# Redesigning a nanobody against a Brucella VirK family protein

The target, a VirK family protein from Brucella intermedia: MRFAILTVLSSLIAISNASAANSATEYSKLQDRLLKGKTTFSIVDLRKCKRKDNTPIVQLEAGFRIDSFRINPGKNPTITYMRNTLSTMPDGTPAIIFLQYQVGQNDMATITFRRLSPVNYTDLEKPRVSECKLGVGLNYYP

The starting binder, a 113-residue nanobody: QVQLVESGGGLVQPGRSLRLSCAASGYPVSDYLMAWYRQAPGKQRELVASITIYGRTKYADSVKGRFTISRDNGKNTVYLQMNSLKPEDTAVYYCNVSGYEYWGQGTQVTVSS

Backbone model:
């Protein structure tokens, strides 16, 4: 009787470990795609996101292929990727459009938008920070 | 939410002056590139003047020496002082933040005798 209970507990532990590997978070799906080298497009609609402070949401839709990324290790790992684009300010002043994404295991991402001087990398205006829920304001596609 | 309200337009005779105002709420105007645009009937919208967060200004060639963009951070307002107005300055004038923001209704300026 007592030996059969210990055998069942050992089997449940093994089954539980296998079952725990099946998290379906948007973060885990993204991490799996990126680590397998699969083509992944990042599409954001900032209108569906929240400013980190109380300022209004910038009306921006943006999309690009993720060409490089970093997985930051630790107890609460994150995925970081970015895109820099040579562009202009509305008045023709040369600028770098800087977009940085930091994606957390809670399926929330922090998106930092900056316009930088290409001469000295100073901000040409105040950086804008948005918080987006994966599957809502921020989506990934093959 | 950013709101930009343009005012100060009107009908004036050639050679007269107008001052346009752009009252902003939601963001300090000191934090962003601010610009005035204009659009005449049947023409593309064009940049008239801009002011950077560091106070540097730029002007369209057609308005240099006649128009002045300025900013009053205490009133959170951007101005366009328009001197020596000409019939070709007739347009709807728009204030804009960073060029990515929403476009409002603008303010009409009409220069005619």
């Amino acid at each position: 009787m007592r030996f059969a209970i210990l055998t069942v507990l050992s089997s449940l532990i093994a089954i539980s470990n296998a079952s725990a590997a099946n998290s379906a978070t948007e973060y885990s799906k993204l991490q799996d795609r990126l680590l397998k080298g699969k083509t992944t497009f990042s599409i954001v609609d900032l209108r569906k996101c929240k400013r980190k402070d109380n300022t209004p949401i910038v009306q921006l839709e943006a999309g690009f292929r993720i060409d490089s990324f970093r997985i930051n290790p630790g107890k609460n790992p994150t995925i970081t990727y970015m895109r820099n684009t040579l562009s202009t300010m509305p008045d023709g002043t040369p600028a770098i459009i800087f977009l940085q994404y930091q994606v957390g295991q809670n399926d929330m991402a922090t998106i930092t938008f900056r316009r930088l001087s290409p001469v000295n990398y100073t901000d040409l205006e105040k950086p804008r920070v948005s918080e987006c829920k994966l599957g809502v304001g921020l989506n990934y596609y093959p | 939410q950013v709101q930009l309200v343009e005012s100060g337009g009107g009908l004036v005779q050639p050679g007269r002056s107008l001052r346009l105002s752009c009252a902003a709420s939601g963001y300090p105007v000191s934090d962003y590139l601010m610009a005035w645009y204009r659009q005449a009937p049947g023409k593309q919208r064009e940049l008239v003047a801009s002011i950077t967060i560091y106070g540097r200004t730029k002007y369209a060639d057609s308005v240099k020496g006649r128009f002045t963009i300025s900013r009053d951070n205490g009133k959170n307002t951007v101005y366009l002082q328009m001197n020596s107005l000409k019939p070709e300055d007739t347009a709807v004038y728009y204030c804009n933040v960073s060029g990515y923001e929403y476009w409002g209704q603008g303010t009409q300026v009409t220069v005619s005798s």

The site spans three target loops, around Pro56, Asp91 and Glu125, together with the target's strand residues Met89, Thr93, Arg115 and Arg128. The nanobody meets it mainly through its three binding loops, CDR1, CDR2 and CDR3.

Numbering is sequential along each chain and follows no antibody scheme. Residues belong to the binder unless marked as the target's. However plausible they look, the structures and binding effects are computed predictions, not measurements.

## CDR1 and CDR2 around target Asp91 and Glu125

The variant combining p.Asp31Asn and p.Tyr32Leu in CDR1 with p.Val97Pro in CDR3 is predicted to be a far worse binder than the starting design. Originally, Asp31 forms a salt bridge with target Lys126, Tyr32 lies against target Glu125, Lys126 and Arg128, and Val97 grazes that arginine. The variant cannot be placed reliably, so the lost charge, lost ring and constrained backbone all remain suspects.

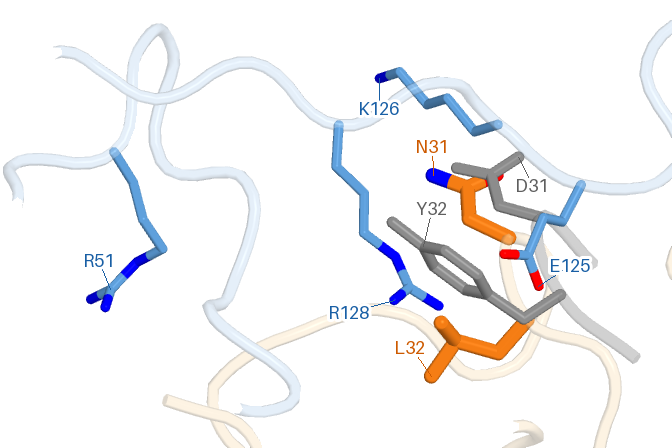
Mutations p.Tyr32Leu and p.Asp31Asn are shown with old side chains in gray, new ones in orange, and target Arg51, Glu125, Lys126 and Arg128 in blue. In every panel, a dashed line is a polar contact in that particular model; the text counts only contacts that most of the models share.

The variant with p.Ile53Val and p.Lys58Ser in CDR2 and p.Glu101Pro in CDR3 shows greatly reduced predicted binding relative to the start. Ile53 rests on target Leu124 and Glu125, Lys58 touches target Asp91 and hydrogen-bonds to target Thr93, and Glu101 has no stable partner. No dependable pose emerges after mutation. Serine may be too short, or proline may distort CDR3.

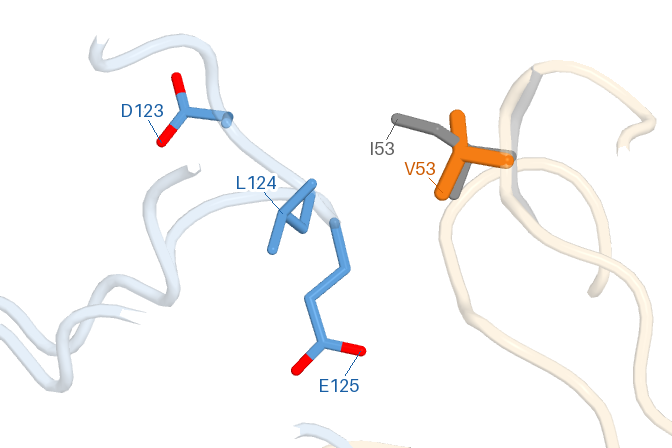
Mutation p.Ile53Val is overlaid on the earlier pose, beside target Asp123, Leu124 and Glu125.

With p.Leu33Phe in CDR1, predicted affinity increases, and this variant becomes the current lead. Like leucine, phenylalanine contacts target Met89 and makes a backbone hydrogen bond to target Glu125, but it also reaches target Pro90 and Asp91. The broad ring probably helps by covering more of this patch.

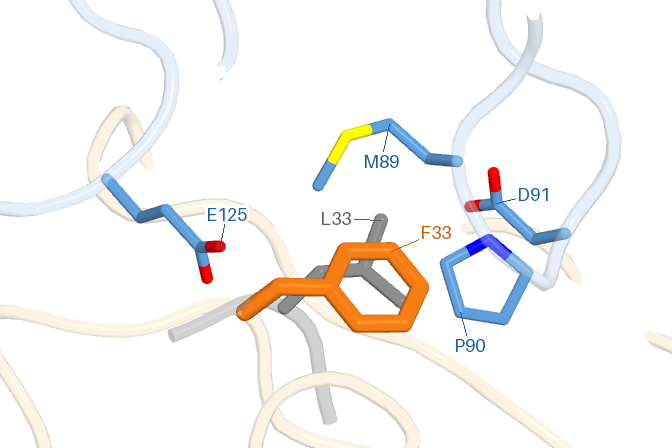
Mutation p.Leu33Phe is shown with target Met89, Pro90, Asp91 and Glu125.

Next come p.Phe33Arg and p.Glu101Asp. This binder is expected to bind far more weakly than the current lead. Arginine puts a charge where the ring covers target Met89 and Pro90, while aspartate shortens a residue that now touches target Gln59 and makes a backbone hydrogen bond to it. Without a trustworthy pose, either could be responsible.

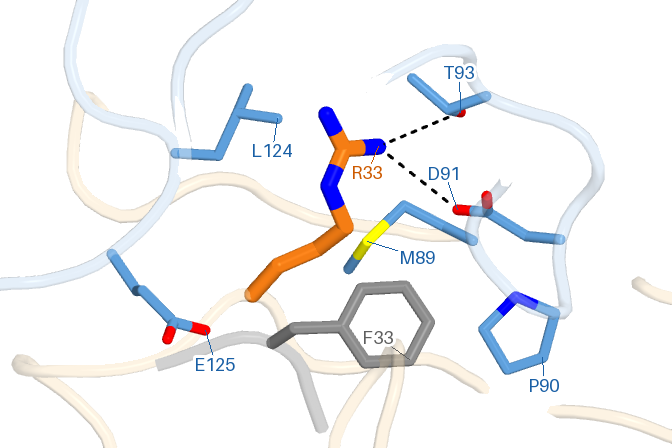
Mutation p.Phe33Arg appears among target Met89, Pro90, Asp91 and Glu125.

Predicted affinity for p.Pro28Thr in CDR1 is essentially unaltered, and the mutation is not kept. Neither residue makes a lasting contact with the target. Elsewhere, Asp31 regains its salt bridge to target Lys126 and Tyr100 meets target Arg128, with no evident benefit.

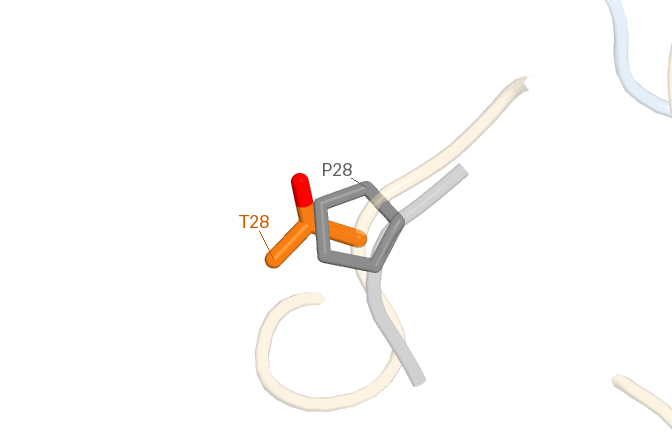
Mutation p.Pro28Thr has no target residue near enough to draw.

Following p.Tyr27Phe in CDR1 and p.Ile53Leu, the binder is predicted to hold the target about as tightly as the current lead. Either ring at 27 rests on target Pro56, and either side chain at 53 meets target Leu124 and Glu125. The hydroxyl and the exact branching thus seem unimportant. Neither mutation is carried forward.

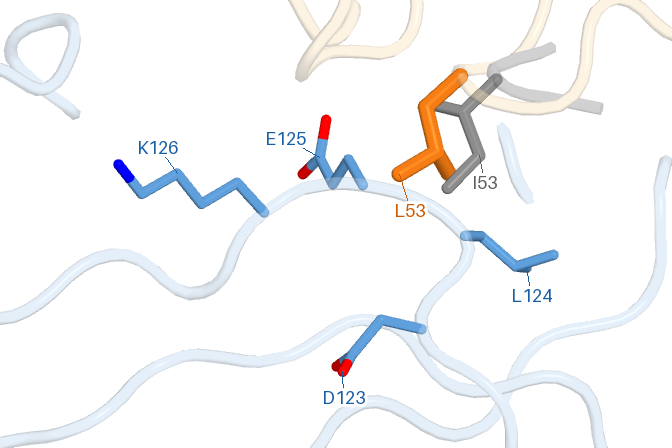
Mutation p.Ile53Leu sits beside target Asp123, Leu124, Glu125 and Lys126.

The p.Phe33Val, p.Ile53Val and p.Glu101Pro variant is modelled as a far worse binder than the current lead. Its placement is too uncertain to read new contacts. Valine at 33 probably cannot span target Met89, Pro90 and Asp91, and proline, which lacks an amide hydrogen, may upset the backbone bond to target Gln59. The effect of trimming residue 53 cannot be separated out.

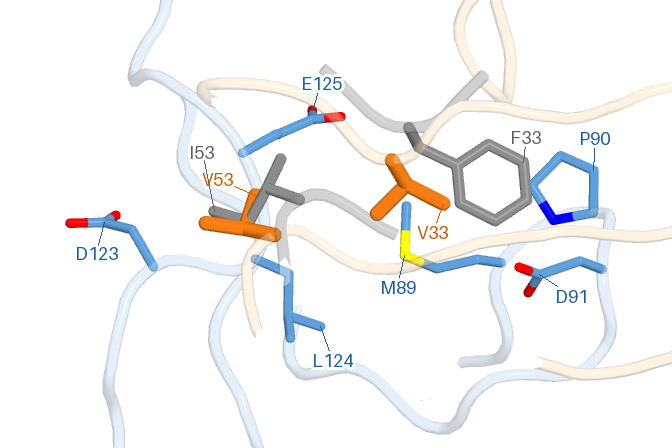
Mutations p.Phe33Val and p.Ile53Val are drawn with target Met89 to Asp91 and Asp123 to Glu125.

## CDR3 and its surroundings near target Arg115

The CDR3 variant p.Gly99His, p.Tyr100Phe and p.Tyr102Phe shows reduced predicted binding. Whereas Gly99 only brushes target Pro90, histidine leans on target Arg115 and hydrogen-bonds to it. However, residue 100 trades packing against target Ile57 for a glancing touch on target Pro56, and residue 102 loses its faint contact with target Gln59. These losses may outweigh the new bond, or the loop may need glycine's flexibility.

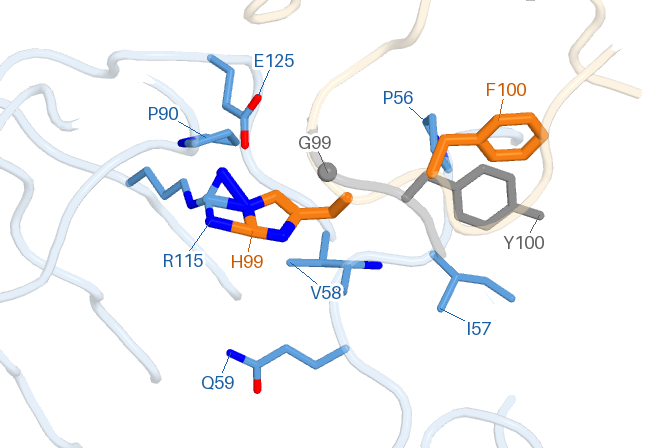
Mutations p.Tyr100Phe and p.Gly99His appear with target Pro56, Ile57, Gln59, Pro90 and Arg115.

With p.Ser98Asn alone, computed affinity decreases sharply. Ser98 hydrogen-bonds to target Arg115, Glu125 and Arg128, and its backbone also bonds to target Arg115. Asparagine keeps bonds to the first two and presses against target Arg115, but loses both the backbone bond and the link to target Arg128. This charged cluster apparently fits a small hydroxyl better than a longer amide.

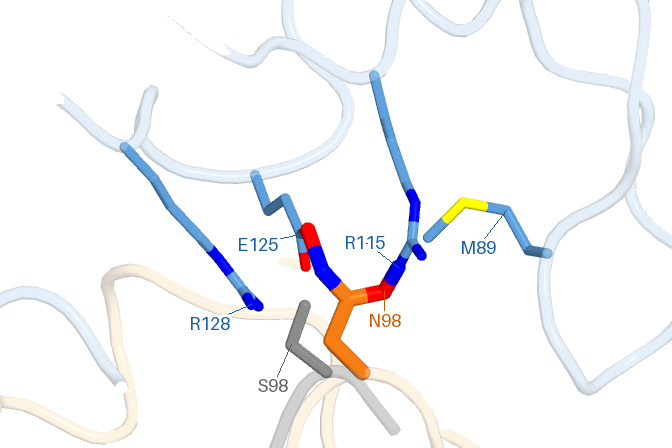
Mutation p.Ser98Asn is shown among target Met89, Arg115, Glu125 and Arg128.

The next variant pairs p.Phe33Arg with p.Tyr100Leu and is predicted to bind far more weakly than the current lead. It removes rings that rest on the target's Met89 patch and on target Ile57, and no convincing complex results. Both Arg33 variants fare badly, suggesting that a charge suits that patch poorly, though neither isolates the mutation.

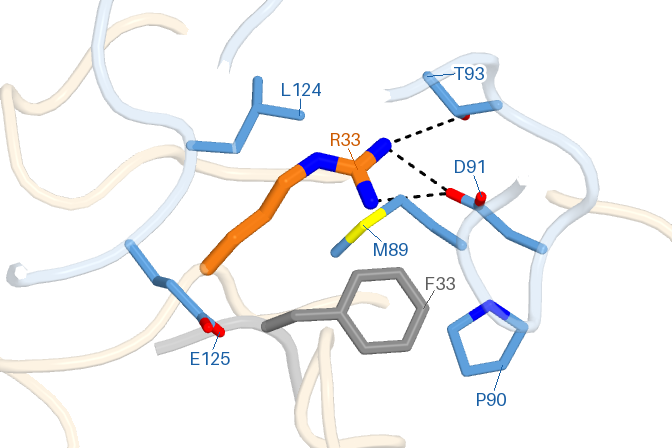
Mutation p.Phe33Arg is drawn with target Met89, Pro90, Asp91, Thr93, Leu124 and Glu125.

## The edges near target Leu124 and Gln59

Predicted affinity for p.Gly26Leu in CDR1, p.Ile53Val and p.Glu101Val is improved, and all three join the current lead. Residue 26 still only grazes target Asn54, and Val53 preserves the packing against target Leu124 and Glu125. Val101 exchanges target Gln59 for target Leu60, a hydrophobic partner. The salt bridge from Asp31 to target Lys126 returns, and Tyr100 meets target Pro56. No single mutation can take the credit, but tolerance of Val53 casts suspicion on Pro101, which accompanies it in both earlier variants.

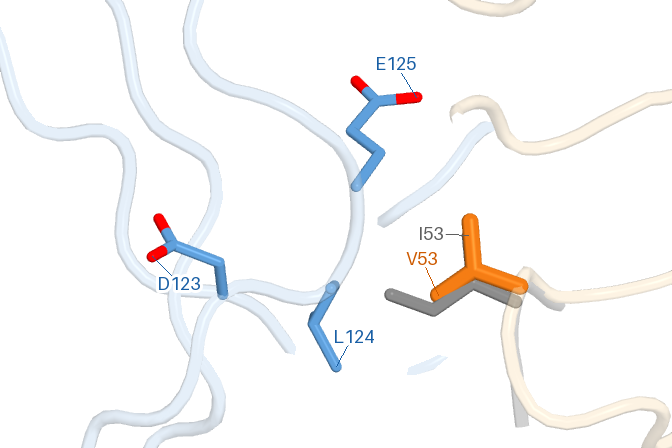
Mutation p.Ile53Val lies next to target Asp123, Leu124 and Glu125.

Following p.Thr52Asn and p.Tyr54Lys in CDR2, the binder is expected to bind more tightly, and it becomes the current lead. Residue 52 has no persistent target contact before or after, and Lys54 gives up tyrosine's hydrogen bond to the backbone of target Asp123 without replacing it. The contacts do not explain this gain.

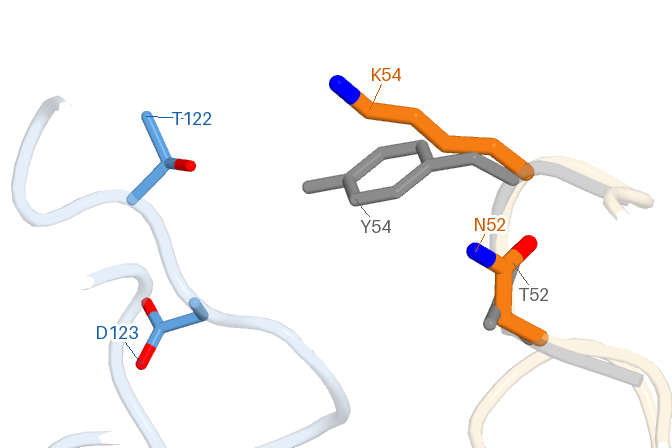
Mutations p.Tyr54Lys and p.Thr52Asn are shown with target Thr122 and Asp123.

The p.Val53Gly and p.Val101Thr variant is predicted to be a worse binder than the current lead. Glycine replaces packing against target Leu124 and Glu125 with a backbone-to-backbone hydrogen bond to that leucine. Val101 by now only skims target Gln59, and threonine skims target Val58 instead. Lys58 shifts its bond from target Thr93 to the backbone of target Asp91. Lost nonpolar surface may be the cost, despite added packing by Tyr32 and Leu47.

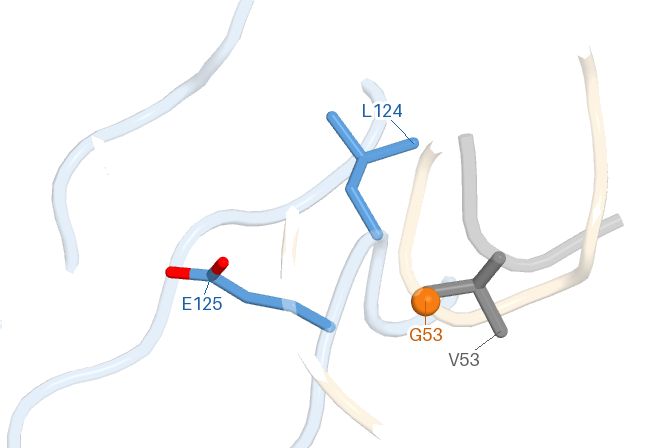
Mutation p.Val53Gly appears beside target Leu124 and Glu125.

## Polar contacts at target Lys126 and Asp91

The p.Asp31Glu and p.Lys58Asn variant shows reduced binding in the prediction. Glu31 retains the backbone bond and packing with target Lys126 and adds a salt bridge that the current lead lacks. The shorter Asn58 still touches target Asp91 but loses the bond to target Thr93. Ser98 also loses its side-chain bonds to target Glu125 and Arg128, while gaining a backbone bond to the latter and contact with target Pro90. The salt bridge seems insufficient to offset these changes.

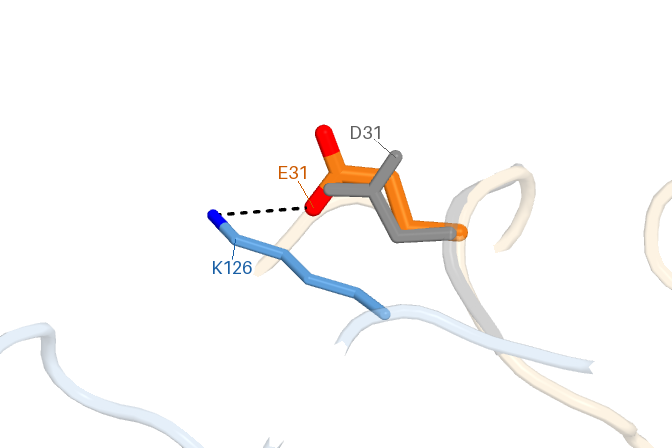
Mutation p.Asp31Glu is drawn with target Lys126.

With p.Tyr32Gln and the CDR2 mutation p.Ser50Arg, modelled affinity falls steeply. In the current lead, Tyr32 contacts target Pro56, Glu125, Lys126 and Arg128, and Ser50 hydrogen-bonds to target Asp91. The variant finds no reliable binding position. Although arginine complements aspartate in charge, it may be too bulky here, and glutamine may be a poor substitute for a broad ring.

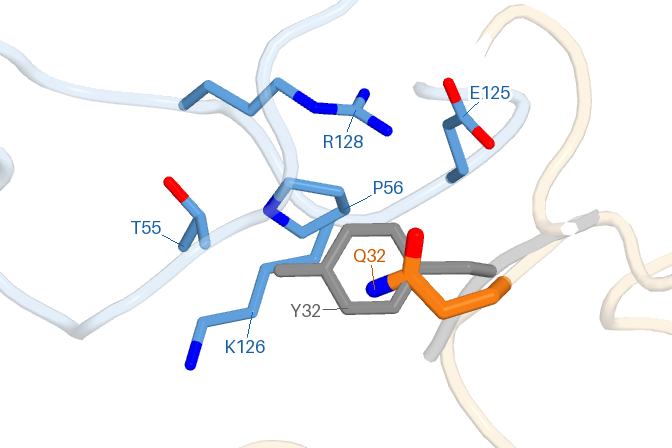
Mutation p.Tyr32Gln is overlaid on the earlier pose, among target Thr55, Pro56, Glu125, Lys126 and Arg128.

Another variant combines p.Ser50Asp, p.Gly99His and p.Tyr100Met, and is computed to bind more weakly than the current lead. Asp50 replaces a hydrogen bond to target Asp91 with a nearby like charge, which probably repels it. His99 again bonds to target Arg115 and also meets target Phe113, but Met100 scarcely reaches target Ile57. Elsewhere, Gln3 meets that isoleucine and Lys58 forms a salt bridge with target Asp91, while Tyr32 leaves target Arg128 and Ser98 loses its backbone bond to target Arg115.

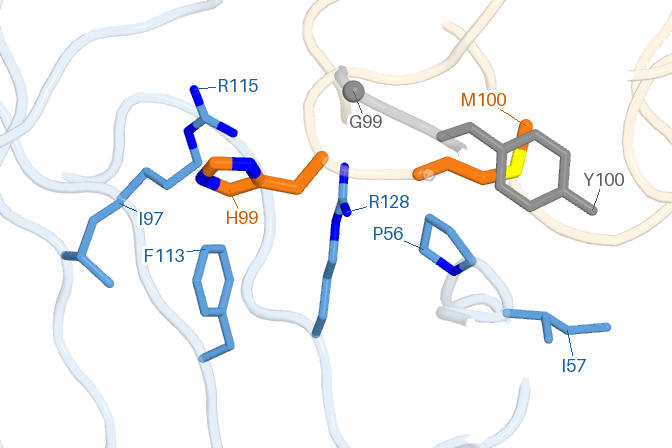
Mutations p.Gly99His and p.Tyr100Met appear with target Pro56, Ile57, Phe113, Arg115 and Arg128.

## The interface as a whole

The best design carries p.Gly26Leu, p.Leu33Phe, p.Thr52Asn, p.Ile53Val, p.Tyr54Lys and p.Glu101Val. It is predicted to bind far better than the start, with moderate confidence in its modelled interface.

Its sequence: QVQLVESGGGLVQPGRSLRLSCAASLYPVSDYFMAWYRQAPGKQRELVASINVKGRTKYADSVKGRFTISRDNGKNTVYLQMNSLKPEDTAVYYCNVSGYVYWGQGTQVTVSS

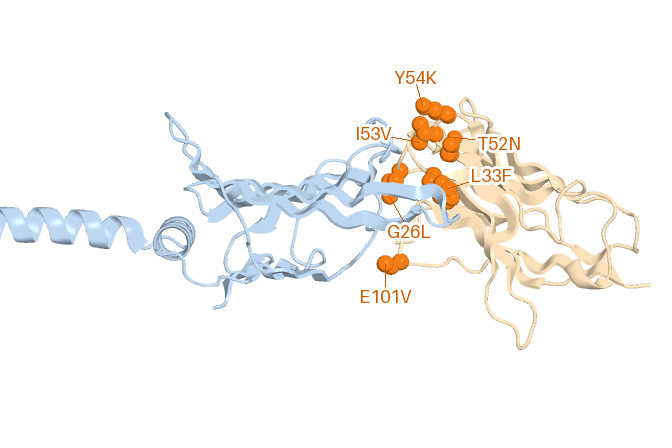
The final complex shows the target in pale blue and the binder in pale orange, with side chains that differ from the start as orange spheres.

Single mutations give the clearest guidance: the predictions favor phenylalanine at 33, covering target Met89, Pro90 and Asp91, and a small serine at 98, linking target Arg115, Glu125 and Arg128.

Less directly, they favor keeping Asp31 and Tyr32 by target Lys126, Ser50 and Lys58 by target Asp91, Gly99 in CDR3, and Tyr100 on target Ile57. Either tyrosine or phenylalanine serves at 27, and a branched hydrophobic residue at 53 suits target Leu124. Leu26, Val53 and Val101 are supported only as a group, as are Asn52 and Lys54.

The predictions disfavor asparagine at 98 and, on the evidence of combined mutations, arginine or valine at 33, charged residues at 50, glycine at 53, and proline at 97 or 101. A new salt bridge or hydrogen bond appears to be a poor trade whenever it disturbs the network around Ser98.